Scientist: The target is an HTH cro/C1-type domain-containing protein from Bacillaceae.

Target sequence: MEDIIYIEIGKLIKKTRLLRNLTQQELSESINITRASIANIERGSQKISLYTLYQVAESLDVSPKSLLPEVEVLTKSQKNLNTDLDNLKERLTLKELEWVYQIKKKTENEGGLKDENKKEDRTES

Starting minibinder sequence: SNEKKKEIKELKEIRKELIKVDDELYEKLADKNISEKEKEEIIEKSDFVDYILTLIRFLIKEIKAEL

Modelled complex:
């Protein structure tokens, strides 16, 4: 599947950028594209052009080849994606779609929401 | 059908919310004062959100193909 290639390229770009201790903003400025474009490229939702791939490689001081996945990685990633997508579709054949709403954090059955992801406020004394 | 169009609309709204979460995580990573442990935790959350966004994108594509 063509999309898996760009997903894996995006992962390699993200990993390499983080190893170089660069933010998305810093990388985007070095090659004159938006931070949002870097985010979409790293997610694999925007298909990076060969030109932009070479610009990224130059900015990260790596060979463009190091930003290309091996075929074995693509095969494994495609298999894992298919499995996870099948599991998600099984839940969506259920009438309630509760799994999707949990991701959105719009579930209605919480009488007292505990926001643990924000500041971990156990310090109310 | 209208049911499939409703499903697509709901998935697109989830995608919008997750993109906002992802942008917040990227803003946290731009803070040079965070510890390496905090950075690793944020990266893990970012990788998870990116993967869920990928699954949603493919699911929308599959539902559209059924229309």
């Amino acid at each position: 599947m063509e999309d898996i290639i760009y997903i894996e390229i995006g992962k390699l770009i993200k990993k390499t950028r983080l190893l170089r201790n660069l933010t998305q903003q810093e990388l985007s400025e070095s090659i004159n594209i938006t931070r949002a474009s870097i985010a979409n490229i790293e997610r694999g939702s925007q298909k990076i052009s060969l030109y932009t791939l070479y610009q990224v490689a130059e900015s990260l001081d790596v060979s463009p080849k190091s930003l290309l996945p091996e075929v074995e990685v693509l095969t494994k990633s495609q298999k894992n994606l298919n499995t996870d997508l099948d599991n998600l579709k099984e839940r969506l054949t259920l009438k309630e779609l509760e799994w999707v709403y949990q991701i959105k954090k719009k579930t209605e059955n919480e009488g007292g929401l505990k926001d643990e992801n924000k500041k971990e406020d156990r310090t109310e004394s | 059908s209208n049911e499939k169009k409703k499903e697509i609309k709901e998935l697109k709204e989830i995608r919008k919310e997750l993109i906002k979460v992802d942008d917040e995580l990227y803003e946290k990573l731009a803070d040079k004062n965070i510890s390496e442990k905090e950075k690793e935790e944020i990266i893990e959350k970012s990788d998870f959100v990116d993967y869920i966004l990928t699954l949603i994108r493919f699911l929308i594509k599959e539902i559209k193909a059924e229309l």

Colleague: Every structure and binding outcome here is a prediction from a modelled interface, not a measurement.

Scientist: The first trial is I52M, in the binder's second helix. Is it predicted to improve on the starting design?

Colleague: Yes, it is an improvement. Ile52 rests against the target's Ile103, whereas Met52 reaches the target's Trp99. A longer, flexible sulfur-containing side chain may fit well against that aromatic ring. This variant becomes the parent sequence.

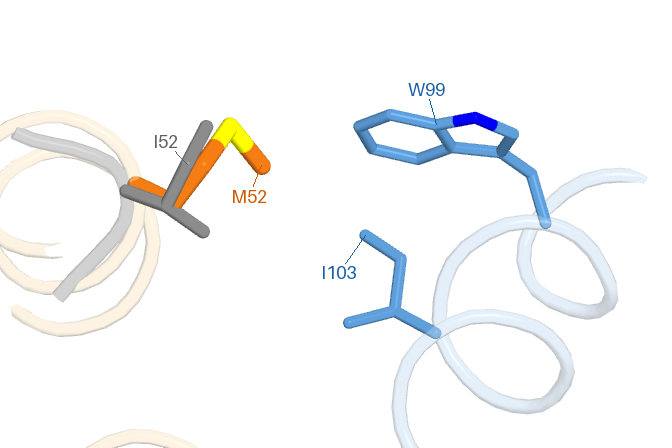
I52M near Trp99 and Ile103, with the old side chain gray, the new one orange and target residues blue. These views use one predicted model apiece and draw its polar contacts as dashes; the discussion ignores those that don't recur across predictions.

Scientist: Do D47F and F58L together raise predicted binding?

Colleague: They do, and both carry forward. In helix 2, Asp47's salt bridge to the target's Lys14 gives way to Phe47 lying against Lys14, Lys15 and Leu18. Lysine's hydrocarbon stem can support a ring. Leu58 keeps Phe58's contacts with the target's Asp3, Leu81 and Leu85 but loses Ile7. The binder also repositions, bringing its Leu11 against the target's Leu92. Neither replacement can take sole credit.

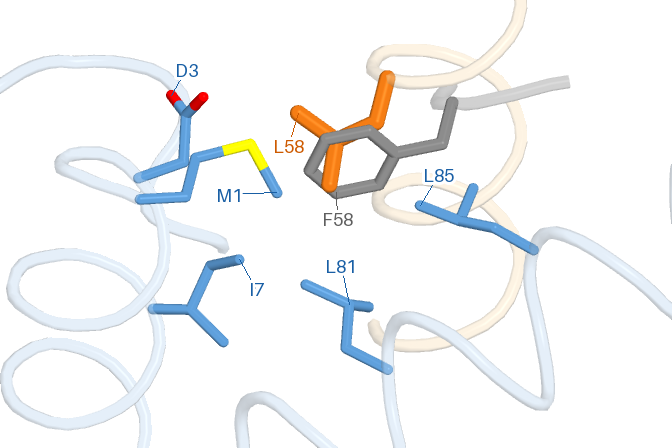
F58L with the target's Asp3, Ile7, Leu81 and Leu85.

Scientist: Should K39R be avoided?

Colleague: No, it boosts predicted binding and joins the parent sequence. Like Lys39, Arg39 in helix 2 hydrogen-bonds to the target's Asn21, but it also bonds to the backbone of Leu18. Its branched tip plausibly helps by bridging them. Elsewhere, the binder's Lys28, Lys45 and Met52 gain contacts with the target's Asn109, Thr107 and Ile103, respectively.

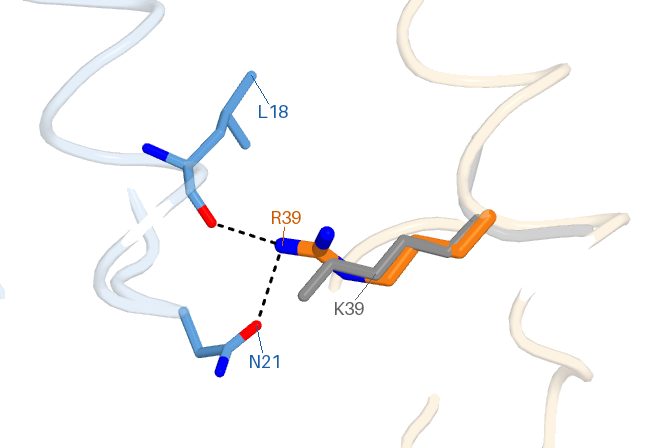
K39R with the target's Leu18 and Asn21.

Scientist: Is the K45R variant predicted to be the better binder?

Colleague: No, it is comparable, so the parent sequence stays. Lys45, in helix 2, hydrogen-bonds to the target's Lys106 backbone and touches Thr107. Arg45 moves both kinds of contact to Glu110, apparently an even trade.

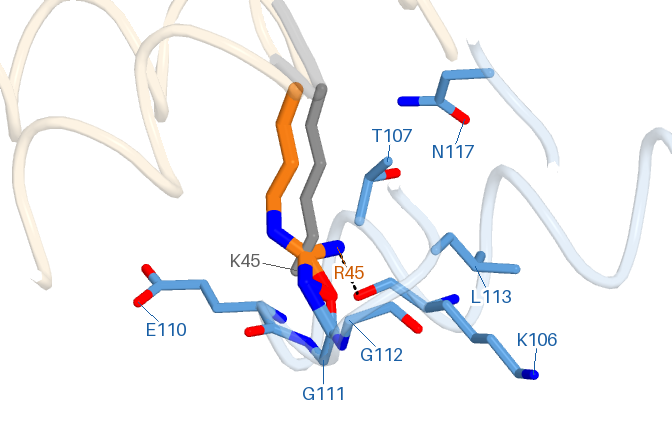
K45R with the target's Lys106, Thr107 and Glu110.

Scientist: If we make E17H, do we lose predicted affinity?

Colleague: No, it holds, though the replacement isn't adopted. Glu17 in helix 1 forms a salt bridge with the target's Lys104, while His17 only grazes Thr107 as the binder shifts. That bridge seems dispensable, or a new one between the binder's Asp23 and the target's Arg35 compensates.

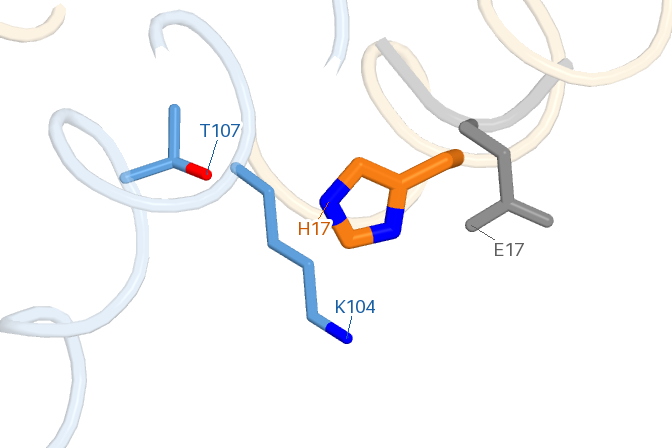
E17H with the target's Lys104 and Thr107.

Scientist: Is R15K predicted to improve on the parent sequence?

Colleague: No, they are roughly equal, so Arg15 remains. Neither side chain at this helix 1 position keeps in touch with the target, and the charge is unchanged.

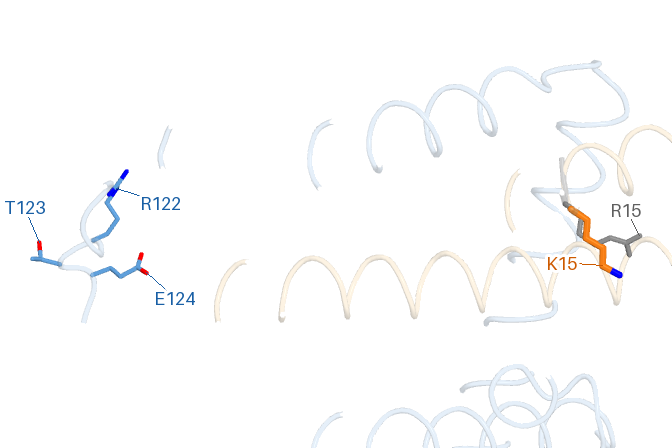
R15K with the target's Arg122, Thr123 and Glu124.

Scientist: Do I19E and V21Y raise predicted binding?

Colleague: They don't; it is flat, and neither is kept. Both lie in helix 1, where position 19 has no lasting target contact either way. Val21 touches the target's Lys104 and Thr107, while Tyr21 retains only Thr107 in a repositioned binder. The larger ring brings no evident gain in this pairing.

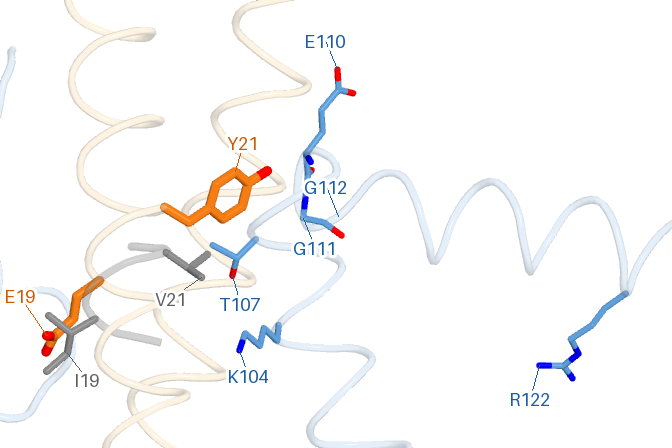
V21Y and I19E with the target's Lys104, Thr107, Glu110 and Arg122.

Scientist: Should the combination of V21I and E27D be avoided?

Colleague: Not necessarily; it is predicted to be neutral, and the parent sequence stands. The slightly larger Ile21 stays against the target's Thr107 and exchanges Lys104 for Ile103. Position 27, also in helix 1, makes no persistent contact with either acidic side chain.

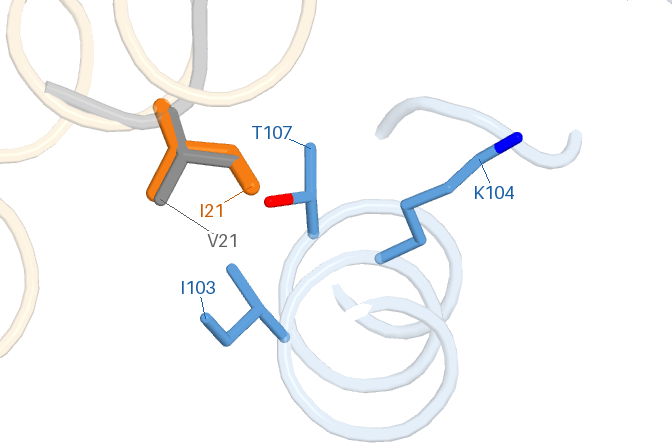
V21I with the target's Ile103, Lys104 and Thr107.

Scientist: Is the K45E variant predicted to bind better?

Colleague: No, comparably, so Lys45 stays. The binder moves, and Glu45 merely brushes the target's Tyr101 and Lys105, giving up the Lys106 backbone bond and the Thr107 contact. Tolerating a charge reversal suggests that this position contributes little.

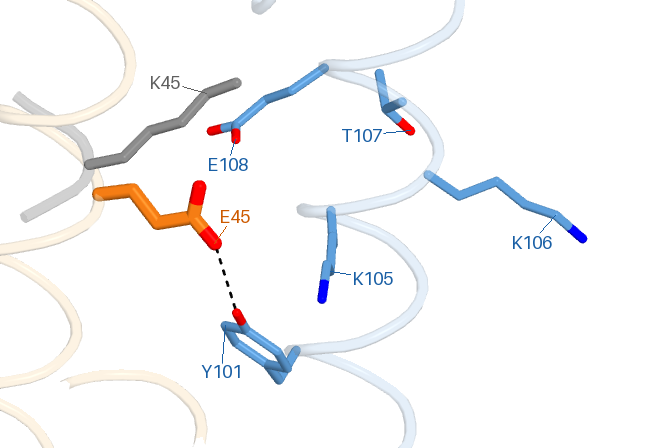
K45E with the target's Tyr101, Lys105, Lys106 and Thr107.

Scientist: Does L18W cost us predicted affinity?

Colleague: No, affinity is maintained, but the parent sequence is unchanged. The binder's Leu18, in helix 1, hardly reaches the target's Ile103, whereas Trp18 settles against Leu97. As the binder shifts, its Leu11 and Ile14 lose the target's Leu92 and Val100, perhaps cancelling any benefit from the large ring.

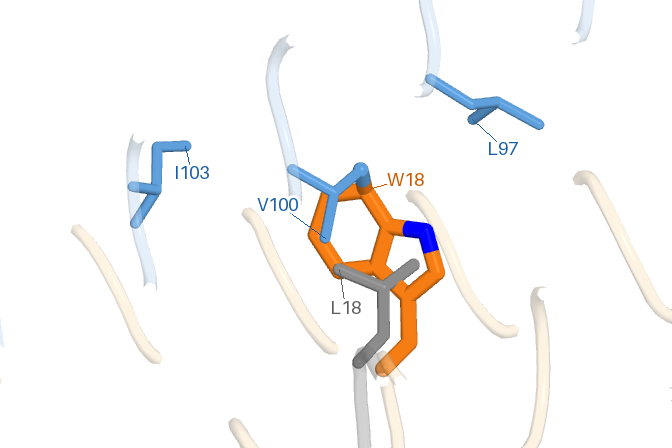
L18W with the target's Leu97, Val100 and Ile103.

Scientist: Are Y26W and D50E together a predicted improvement?

Colleague: No, they are a large step backward, and both are dropped. Tyr26 in helix 1 lies against the target's Gln24 and Arg35; Trp26 keeps Gln24 but turns to Lys14 and Arg17. Asp50 in helix 2 forms salt bridges with the target's Lys14 and Arg43, while the longer Glu50 still touches Arg43 but bridges only to Lys14. The binder's Ser46 also loses a backbone hydrogen bond with Lys14. The larger side chains may disturb this polar network, but their effects can't be separated.

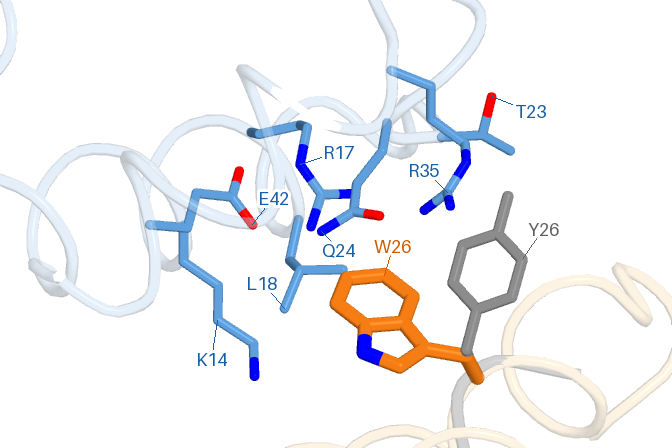
Y26W with the target's Lys14, Arg17, Gln24 and Arg35.

Scientist: Does K45T raise predicted binding?

Colleague: It doesn't; binding is level, and Lys45 is retained. Thr45 hydrogen-bonds to the target's Glu110 in place of the Lys106 and Thr107 contacts. Long or short, positive, negative or uncharged, the side chains tried here fare alike.

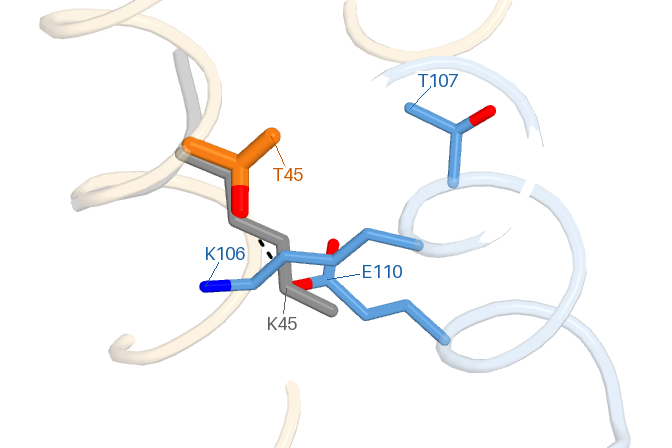
K45T with the target's Lys106, Thr107 and Glu110.

Scientist: Is I19S a replacement to avoid?

Colleague: Not necessarily; the prediction is neutral, and it isn't carried forward. Neither Ile19 nor the small, polar Ser19 engages the target consistently, which probably explains the indifference.

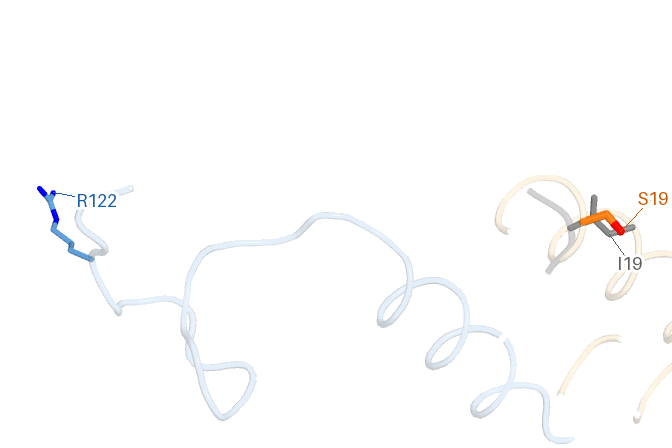
I19S with the target's Arg122.

Scientist: Is the variant with E27Q and L53W predicted to be the better binder?

Colleague: No, it is comparable, and neither is adopted. Gln27, like Glu27, has no regular target partner. In helix 2, Trp53 preserves Leu53's contact with the target's Arg43 and adds Ser45. The binder repositions, and its Glu17 loses the bridge to the target's Lys104, so the added surface may be offset.

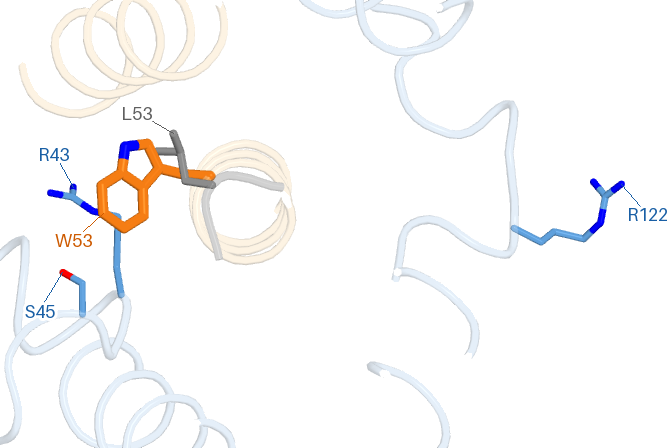
L53W with the target's Arg43, Ser45 and Arg122.

Scientist: If we make F47Y, do we lose predicted affinity?

Colleague: Yes, it falls, so Phe47 stays. Tyr47 still meets the target's Lys14 and Leu18 but no longer Lys15. The only chemical difference is a hydroxyl, which gains no hydrogen bond to the target. This patch seems to prefer a wholly nonpolar ring.

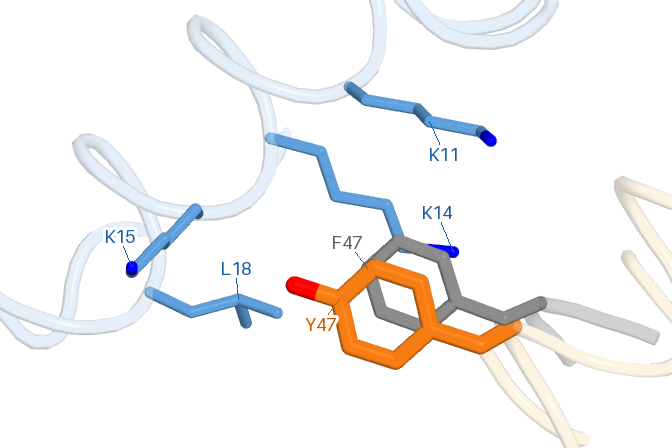
F47Y with the target's Lys11, Lys14, Lys15 and Leu18.

Scientist: Are V21I and L59Y predicted to improve on the parent sequence?

Colleague: No, the result is about equal, and both are set aside. With the binder shifted, Ile21 touches the target's Tyr101 and Lys104 rather than Lys104 and Thr107. Tyr59 in helix 2 meets the target's Leu88 and Lys89 just as Leu59 does, so its ring finds no new partner.

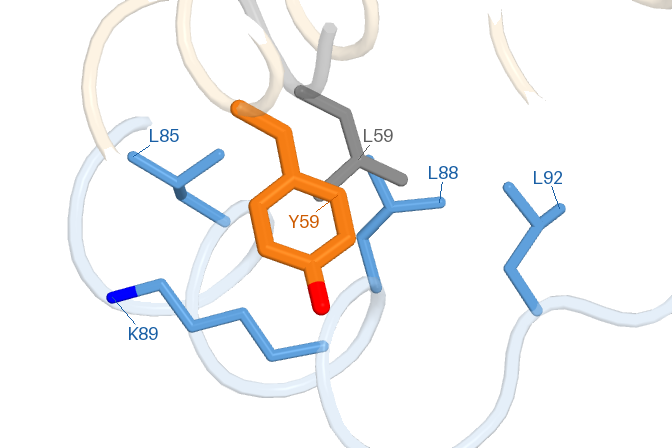
L59Y with the target's Leu85, Leu88, Lys89 and Leu92.

Scientist: Do I14L and E17L raise predicted binding?

Colleague: They don't; it stays flat, and so the parent sequence remains. In helix 1, Leu14 keeps Ile14's contact with the target's Val100 but swaps Trp99 for Leu97. Leu17 exchanges the salt bridge to the target's Lys104 for nonpolar contact with Val100 and Tyr101. These trades appear to balance.

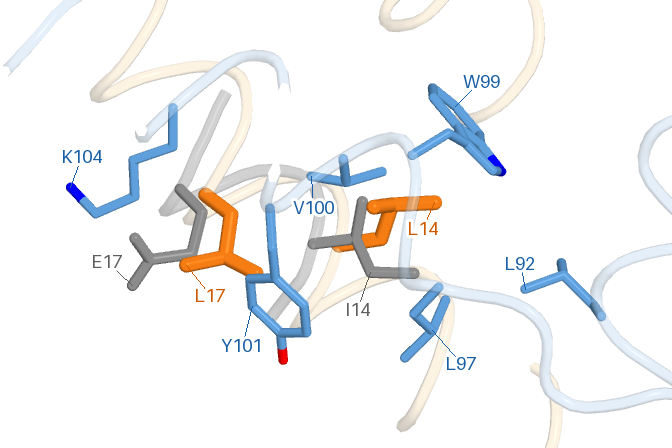
I14L and E17L with the target's Leu97, Trp99, Val100, Tyr101 and Lys104.

Scientist: Should L18T be avoided?

Colleague: Not necessarily; it is neutral in the predictions, and Leu18 is kept. The smaller Thr18 loses leucine's faint contact with the target's Ile103. Since tryptophan is also neutral, this binder position seems to matter little for the interface.

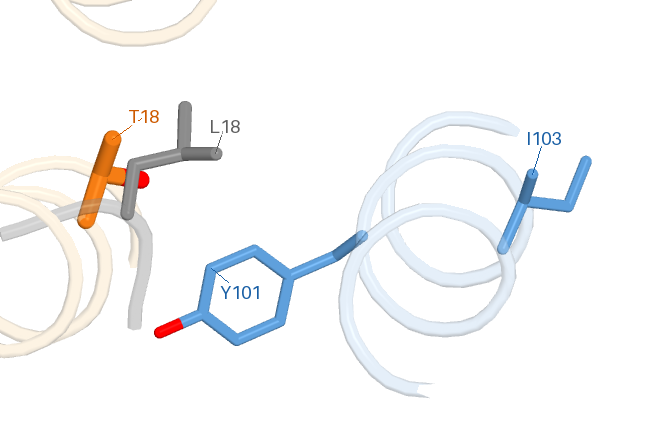
L18T with the target's Tyr101 and Ile103.

Scientist: Which design is best overall?

Colleague: The one carrying I52M, D47F, F58L and K39R. It is predicted to bind far better than the start, with a confidently modelled interface.

Final sequence: SNEKKKEIKELKEIRKELIKVDDELYEKLADKNISEKEREEIIEKSFFVDYMLTLIRLLIKEIKAEL

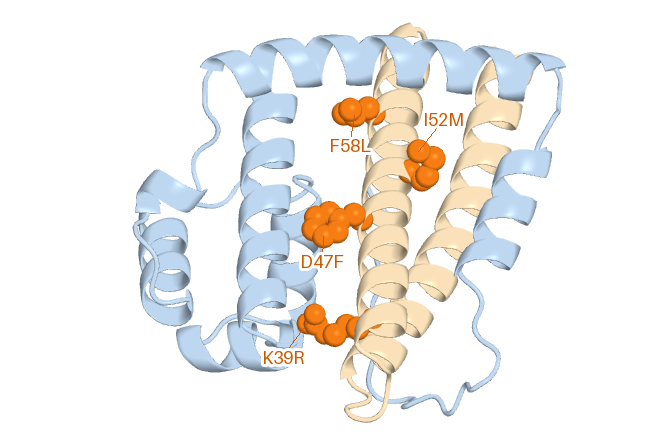
The final complex, with the target pale blue, the binder pale orange and side chains that differ from the start as orange spheres.

Scientist: What does this target want from a binder?

Colleague: The predictions favor an interface carried mainly by helix 2. They favor arginine at binder position 39 to hydrogen-bond with the target's Asn21 and Leu18 backbone, phenylalanine at 47 against Lys14, Lys15 and Leu18, and methionine at 52 against Trp99 and Ile103.

The best model also sets the binder's Tyr51, Leu55, Leu58 and Leu59 along the target's stretch from Leu81 to Lys89. Charges pair up around these: the binder's Asp50 with the target's Lys14 and Arg43, Asp22 with Arg43, Arg57 and Lys61 with Asp3, and Glu62 with Lys89. None of these binder positions is tested alone, so their individual worth is less certain.

The predictions argue against tyrosine at binder position 47 and strongly against combining Trp26 with Glu50. The replacements tried at 14, 15, 17, 18, 19, 21, 27, 45, 53 and 59, some only in pairs, make little difference, so extra bulk or a new contact is not enough by itself.